# Shaping a nanobody against a bacterial FmdE-domain protein

The starting design is a 115-residue nanobody set against helices, strands and loops of its target, a bacterial formylmethanofuran dehydrogenase subunit E domain-containing protein. Every structure and binding outcome here is a model's prediction, with nothing measured at the bench.

Target sequence: MSDLQQIARSTAPIVLHDELAAFLGFTPHLSYTLEDAGKFAGHLCPTVATAFEMARRALLELWADQTPERGHIKVDVASQPDSFANGPLAQVIGFVTGAAGVTGFKGIAGRFNRQNLLHFDANLTPFGSVTFTRTDTGAAVRISALGERIPGEPDMAPNMRAALSGDAEALRRFQAAWARRVKFVVEHPEQILDVQHLNPTGSRS

Starting nanobody: QVQLVESGGALVQPGGSLRLSCAASGFTIIIPYMRWYRQAPGKEREWVAGMNLVNGAKSYEDSVKGRFTISRDDARNTVYLQMNSLKPEDTAVYYCNVRTLRQYWGQGTQVTVSS

The predicted pose of the binder on its target:
Amino acid sequence: MSDLQQIARSTAPIVLHDELAAFLGFTPHLSYTLEDAGKFAGHLCPTVATAFEMARRALLELWADQTPERGHIKVDVASQPDSFANGPLAQVIGFVTGAAGVTGFKGIAGRFNRQNLLHFDANLTPFGSVTFTRTDTGAAVRISALGERIPGEPDMAPNMRAALSGDAEALRRFQAAWARRVKFVVEHPEQILDVQHLNPTGSRS
Amino acid sequence: QVQLVESGGALVQPGGSLRLSCAASGFTIIIPYMRWYRQAPGKEREWVAGMNLVNGAKSYEDSVKGRFTISRDDARNTVYLQMNSLKPEDTAVYYCNVRTLRQYWGQGTQVTVSS
Repeated sequence: MSDLQQIARSTAPIVLHDELAAFLGFTPHLSYTLEDAGKFAGHLCPTVATAFEMARRALLELWADQTPERGHIKVDVASQPDSFANGPLAQVIGFVTGAAGVTGFKGIAGRFNRQNLLHFDANLTPFGSVTFTRTDTGAAVRISALGERIPGEPDMAPNMRAALSGDAEALRRFQAAWARRVKFVVEHPEQILDVQHLNPTGSRS
Repeated sequence: QVQLVESGGALVQPGGSLRLSCAASGFTIIIPYMRWYRQAPGKEREWVAGMNLVNGAKSYEDSVKGRFTISRDDARNTVYLQMNSLKPEDTAVYYCNVRTLRQYWGQGTQVTVSS
């Protein structure tokens, strides 16, 4: 088992109640692991781990000691869908929270709608932030990813280049450095996430 | 009130065994993950072992693999750490940790491995 697989398995899952899943007889609670997020994204990187921990932190701020309700959260991602890492970030957040755009589940008899819960807003600042709004209460939190606070790995780029040229030892060193960056995110999210509480109408701008 | 109560810490000789318990109470939501950490004097707290309570997956820090085993009571709110072949470097305060959306810590139980 690789270092990255061990990190994914040792990271606590996020558990949400999902009234749609319960209604349809699938399960009343959904458990999302970091490994699930990696499979969904097709890779496990610092961005995927950061998105996972942003979702966890938002659910904590909005539900505290209660089980979060999947599908009851609006997600507003700063800037455009194709800006920087917004694509993978938003995909993972949507995966966990159930928030979807126009292609989301349309609901049943006016219930369980997942559409129009995830948006990209060029007017939101700072870049790298996501605003999470609880749809039943209007409570909102903005979480910013400060990726520059992940400790640098100065040998990672040269080891990656050597690995691509067939150097097996450089490949092991590159993978270890990659795993250390992911590990830092999931073990020290408080050092890379900035949390700002908003009033219930924080989306007025 | 949320509580985590560790027990089972003791003084033991090298090569000995101990079983630590952590009982969790007062949680109103599903506990998805329970972990053991330890802190030796003058050192940072370090992760030792963890268990996903949703799917039963277990993980261990490399220095304790094959010596330590995490397990749970079928009643689902107590985990154990079976520690075998104890070494002086295992001397630490052992802490139970529950991770939901936030972390909860117990008060710790002292394990001392000394001849």

Numbering runs sequentially along each chain, without an antibody scheme. In the binder's first recognition loop, CDR1, Thr28 and Ile29 meet the target loop around Asp65, while Ile30, Pro32 and Tyr33 cover target His29, Val15, Ala12 and Pro13. Val54 in CDR2 rests on the target's strands, and framework Trp47 on target Ser10. In CDR3, Arg99, Leu101 and Arg102 line the target helix bearing Arg56, Leu59 and Leu60.

## 1. p.Tyr33Trp

What does a larger ring do in CDR1? Predicted binding is reduced. Tyrosine lies against target Ala12 and Pro13, but with tryptophan the model finds no reliable pose, perhaps because this loop leaves too little room.

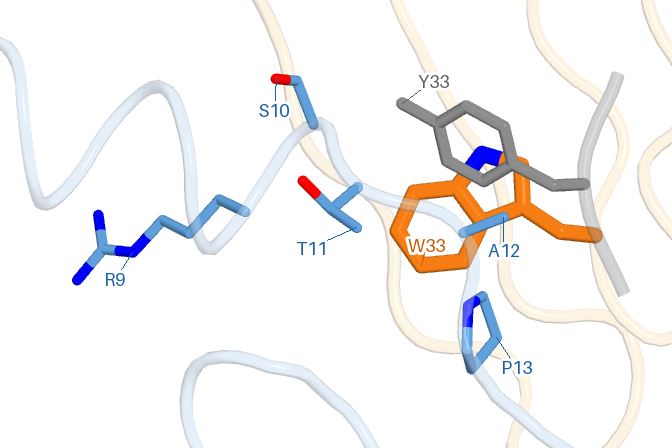
The p.Tyr33Trp swap, with the old side chain gray, the new one orange and target Arg9 to Pro13 blue. These views use one predicted model apiece and draw its polar contacts as dashes; some don't hold up in repeat predictions, and the text doesn't count them.

## 2. p.Leu101Val

Can valine stand in for leucine in CDR3? This mutant is a poorer predicted binder. Leucine nestles among target Leu59, Leu60 and Pro68, a hydrophobic patch that the shorter valine may not reach, though its placement is uncertain.

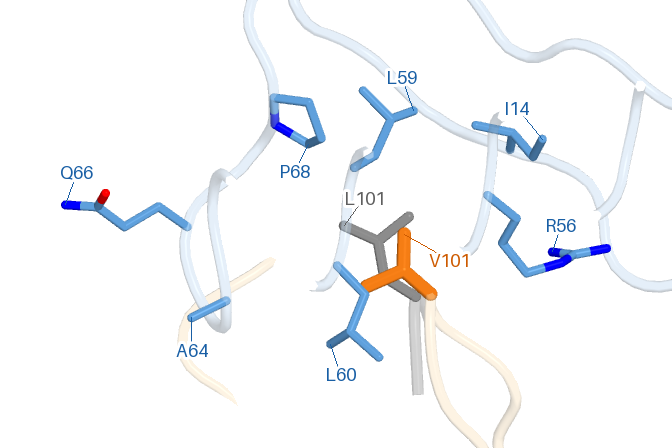
p.Leu101Val beside target Leu59, Leu60 and Pro68.

## 3. p.Val54Trp

How does CDR2 take to more bulk? Predicted affinity is lower. Valine sits on target Val15 and Ser31, whereas the mutant cannot be placed with confidence. Tryptophan may be too large to lie against these strands.

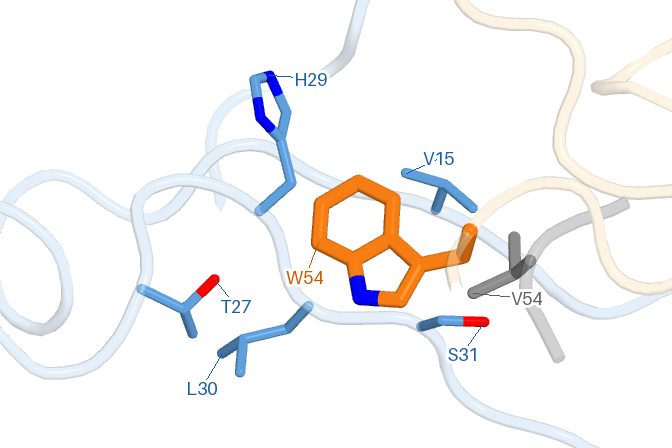
p.Val54Trp near target Val15, His29 and Ser31.

## 4. p.Arg102Ser

What if this CDR3 arginine becomes a small, polar serine? Predicted binding is essentially unchanged, and the starting design remains the current lead. Arginine touches target Leu60 and forms a salt bridge with Asp65, while serine makes no lasting contact. The bridge therefore seems dispensable here.

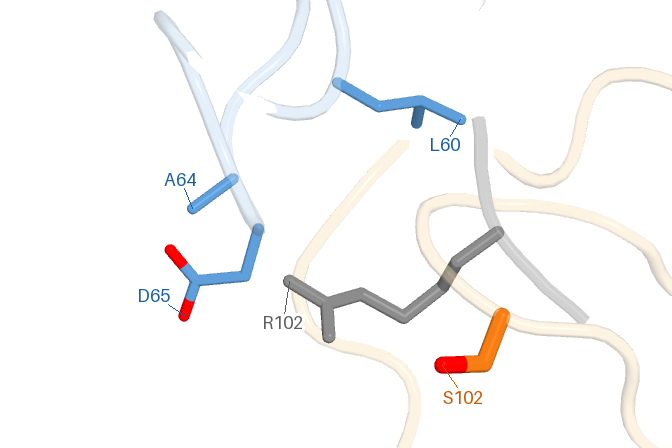
p.Arg102Ser with target Leu60, Ala64 and Asp65.

## 5. p.Ile29Val

Does trimming one carbon from CDR1 matter? Predicted binding is improved, and this mutant becomes the current lead. The contacts shift from target Asp65 and Gln66 to Gln66 and Thr67, suggesting that the smaller side chain settles more comfortably along the loop.

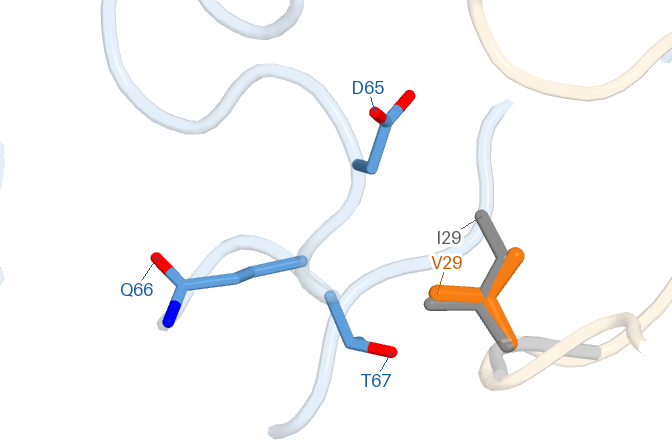
p.Ile29Val against target Asp65, Gln66 and Thr67.

## 6. p.Tyr104Asn

What happens when an amide replaces the ring at the end of CDR3? Predicted affinity is far lower. Tyrosine only grazes target Asp65, yet the mutant has no dependable pose. So slight a contact does not explain the loss; the ring may help hold CDR3 in shape.

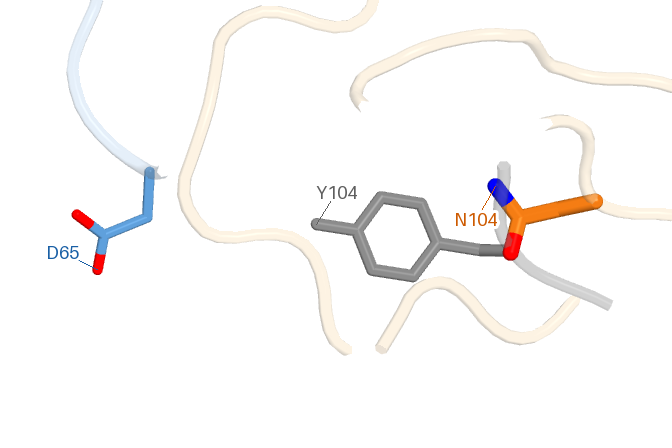
p.Tyr104Asn beside target Asp65.

## 7. p.Lys58Leu

And if a CDR2 lysine gives way to leucine? Predicted binding stays about level, so the swap is not kept. Lysine has no persistent partner on the target. Leucine hydrogen-bonds to target Arg9, but through backbone, which says little about side-chain preference.

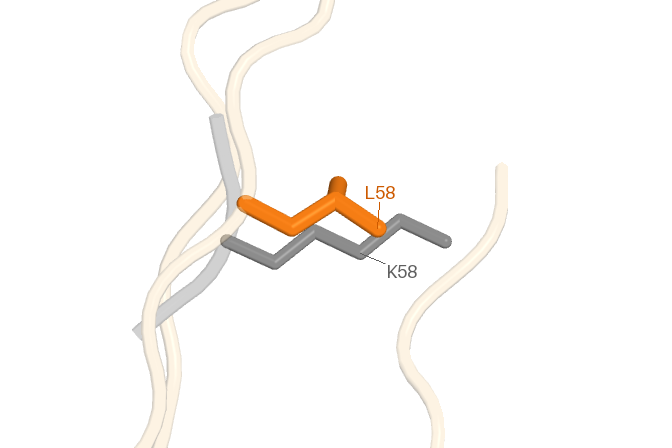
p.Lys58Leu, with no target residue near enough to draw.

## 8. p.Arg102Ile

How does a branched hydrophobic residue fare at binder position 102? It is predicted to destabilize the complex severely. Arginine's contacts with target Leu60 and Asp65 give way to an uncertain pose. Since serine is tolerated, lost charge alone is an unlikely cause; nonpolar bulk beside the aspartate may be the trouble.

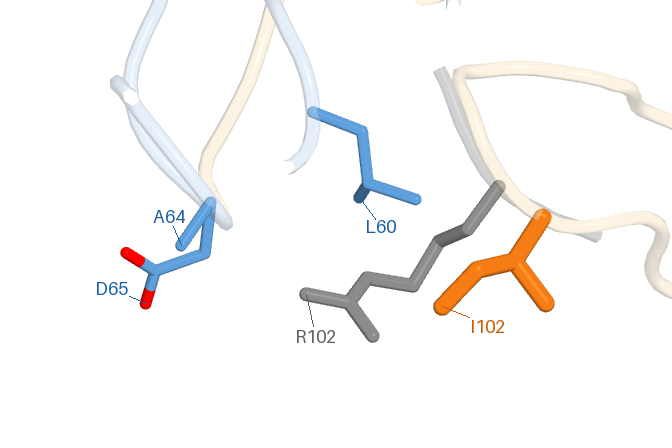
p.Arg102Ile near target Leu60, Ala64 and Asp65.

## 9. p.Tyr33Phe

What comes of removing this CDR1 tyrosine's hydroxyl? The result is a poorer predicted binder. In the current lead, tyrosine touches target Ser10, Ala12 and Pro13. Phenylalanine keeps these and adds Thr11, so the contacts do not account for the decline.

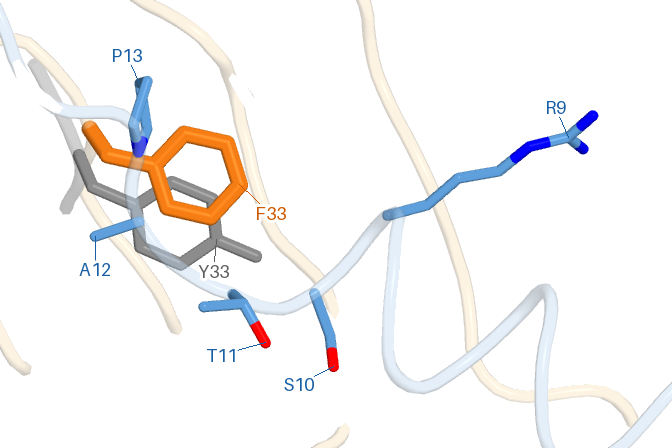
p.Tyr33Phe along target Arg9 to Pro13.

## 10. p.Tyr33Met

What about methionine in the same place? Predicted affinity is much higher, and the swap joins Val29 in the current lead. Methionine adds target Thr11 to Ser10, Ala12 and Pro13, although binder Pro32 loses target Val15. Phenylalanine reaches the same residues, so the likely difference is fit: a flexible chain can follow a contour that a rigid ring cannot.

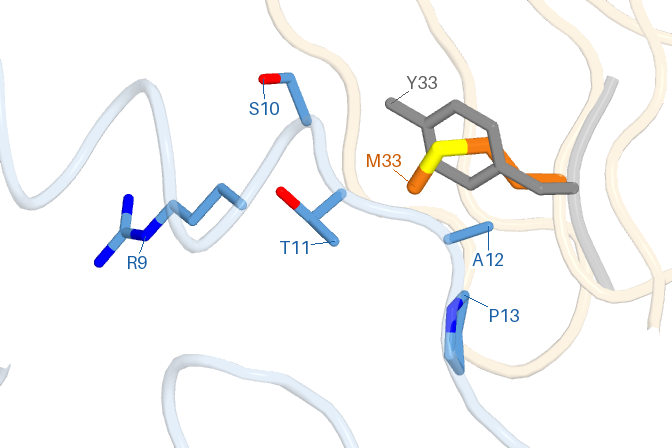
p.Tyr33Met along target Arg9 to Pro13.

## 11. p.Ile30Tyr

Does an aromatic ring suit position 30 of CDR1? Predicted binding is reduced. Isoleucine lies across target Val15 and His29, while tyrosine merely brushes Val15, apparently fitting these strands less closely.

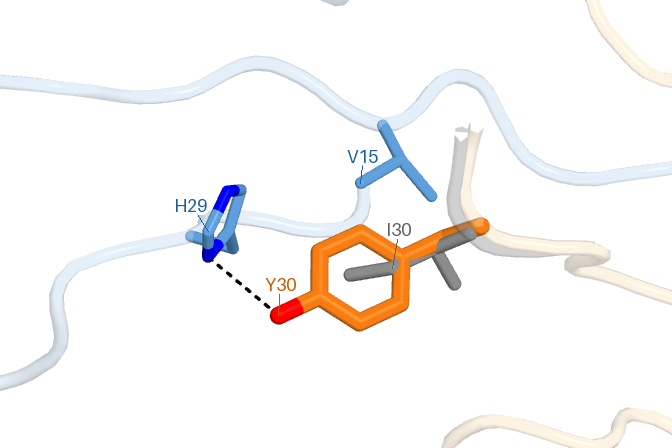
p.Ile30Tyr with target Val15 and His29.

## 12. p.Pro32Val

What follows when CDR1 trades its proline for valine? The swap is predicted to destabilize the complex. Valine keeps target Pro13 and adds Val15, but its neighbours shift. Binder Thr28 loses its hydrogen bond to the target's Asp65 backbone, binder Val29 trades target Thr67 for Asp65, and binder Ile30 leaves target Val15. Proline's rigidity may be organizing the loop.

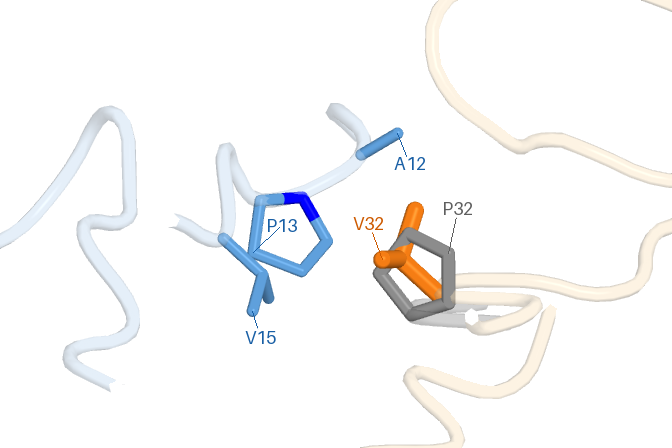
p.Pro32Val beside target Ala12, Pro13 and Val15.

## 13. p.Ile30Met

How does methionine do at binder position 30? Predicted affinity is about the same, and isoleucine stays. Methionine retains target His29 but gives up Val15. Set beside the tyrosine mutant, this hints that His29 is the more important partner.

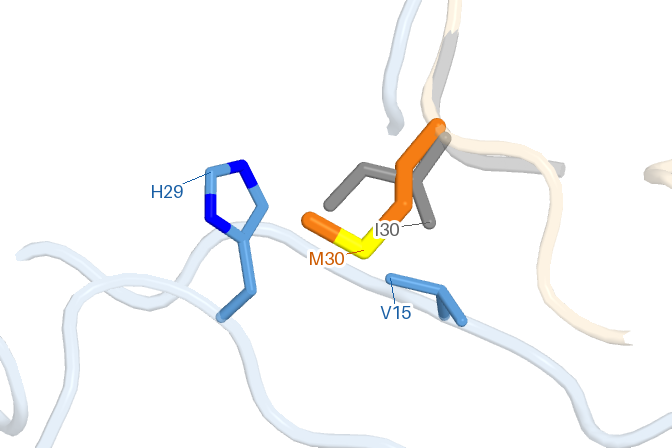
p.Ile30Met with target Val15 and His29.

## 14. p.Arg99Leu

What if position 99 in CDR3 turns nonpolar? Predicted binding is effectively unchanged, and the current lead stands. Both side chains touch target Ala12 and Arg56. Leucine forfeits a salt bridge to target Glu53 but also removes a positive charge near Arg56, and these effects may cancel.

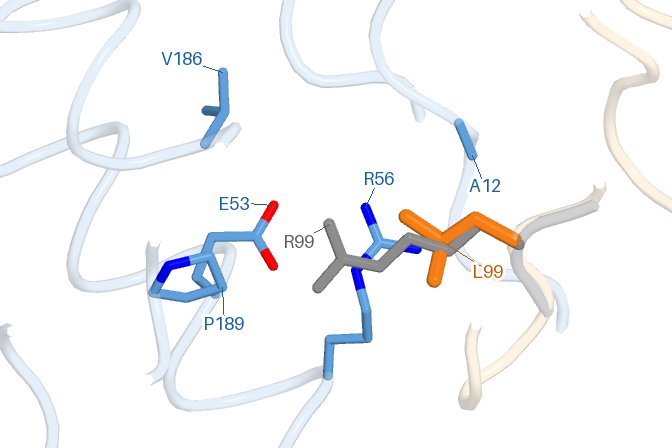
p.Arg99Leu near target Ala12, Glu53 and Arg56.

## 15. p.Pro32Phe

Can phenylalanine take the CDR1 proline's place? This mutant is a far poorer predicted binder. Proline rests on target Pro13, whereas phenylalanine yields no trustworthy pose. Crowding may compound the loss of proline's restraint on the backbone.

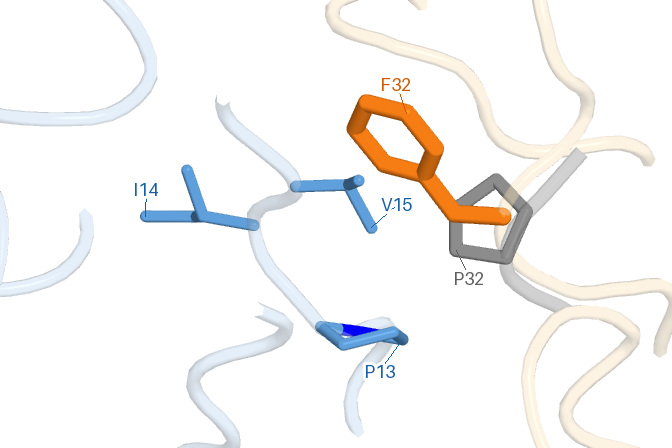
p.Pro32Phe beside target Pro13, Ile14 and Val15.

## 16. p.Arg102Leu

What does leucine bring to position 102 of CDR3? Predicted binding is sharply reduced. Leucine keeps target Leu60 but cannot pair with Asp65. Elsewhere, binder Pro32 regains target Val15, and binder Tyr60 loses a backbone hydrogen bond to target Gln6. As with isoleucine, a greasy group may shield the aspartate from water, which little serine would not.

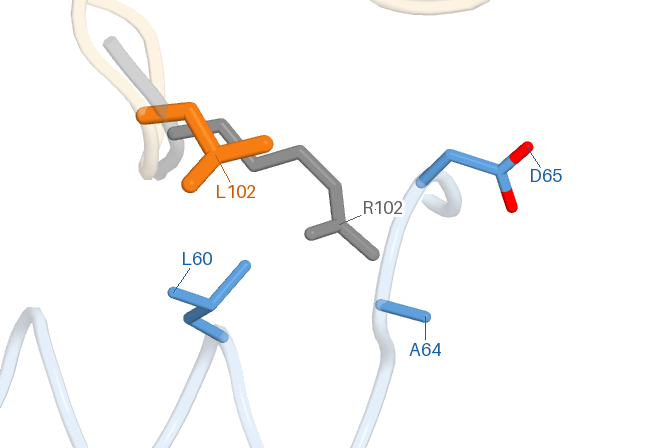
p.Arg102Leu with target Leu60, Ala64 and Asp65.

## 17. p.Arg99Gln

How does a neutral, polar residue serve at binder position 99? Predicted affinity is higher, making this mutant the current lead. Glutamine keeps target Ala12 and leaves both Glu53 and Arg56. Leucine also removes the charge repulsion, without benefit, so glutamine's polarity may better suit these charged surroundings.

The wider interface adjusts too, which may contribute. Binder Pro32, Asn52 and Ala57 pick up target Val15, Pro13 and Arg9, respectively, while binder Thr28 loses its bond to target Asp65 and binder Trp47 parts from target Gln6.

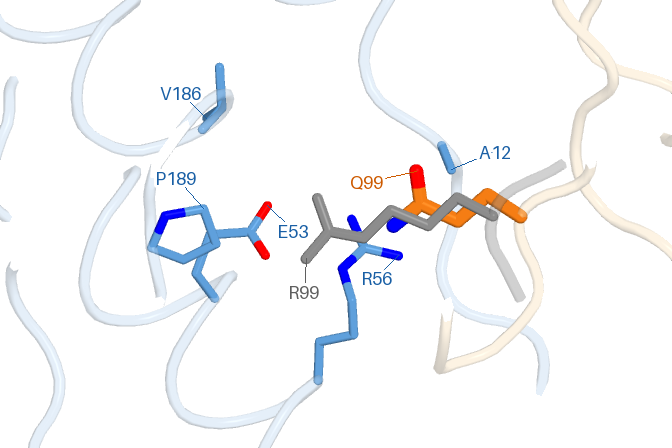
p.Arg99Gln near target Ala12, Glu53 and Arg56.

## What this target wants

The best design overall carries p.Ile29Val + p.Tyr33Met + p.Arg99Gln. It is a far better predicted binder than the start, with a confidently modelled interface.

Final nanobody: QVQLVESGGALVQPGGSLRLSCAASGFTVIIPMMRWYRQAPGKEREWVAGMNLVNGAKSYEDSVKGRFTISRDDARNTVYLQMNSLKPEDTAVYYCNVQTLRQYWGQGTQVTVSS

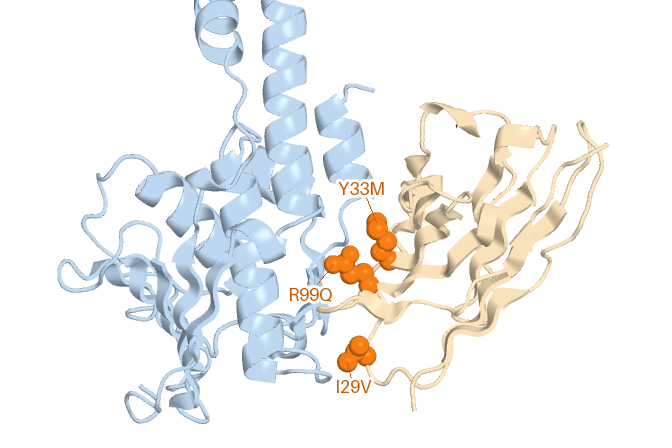
The whole final complex, with the target pale blue, the binder pale orange and the changed side chains as orange spheres.

In the binder's CDR1, the predictions favor a small valine at 29, an aliphatic chain such as isoleucine or methionine at 30, and proline at 32. The largest gain comes from flexible methionine at 33, lying along target Ser10 to Pro13. In CDR2, they favor compact valine over tryptophan at 54. Binder Arg35, Trp47, Ser59, Tyr60 and Lys65 also meet the target's first helix, though their preferences are untested.

In CDR3, they favor neutral, polar glutamine at 99, leucine at 101 for the hydrophobic patch, and arginine or serine at 102. Tyrosine is preferred at 104, where it hydrogen-bonds to target Asp65 in the final design.

They argue against aromatic rings at binder positions 30, 32, 33 and 54, against shrinking Leu101 or Tyr104, and against hydrophobic side chains at 102. On this surface, shape and polarity appear to guide predicted binding better than simply touching more of the target.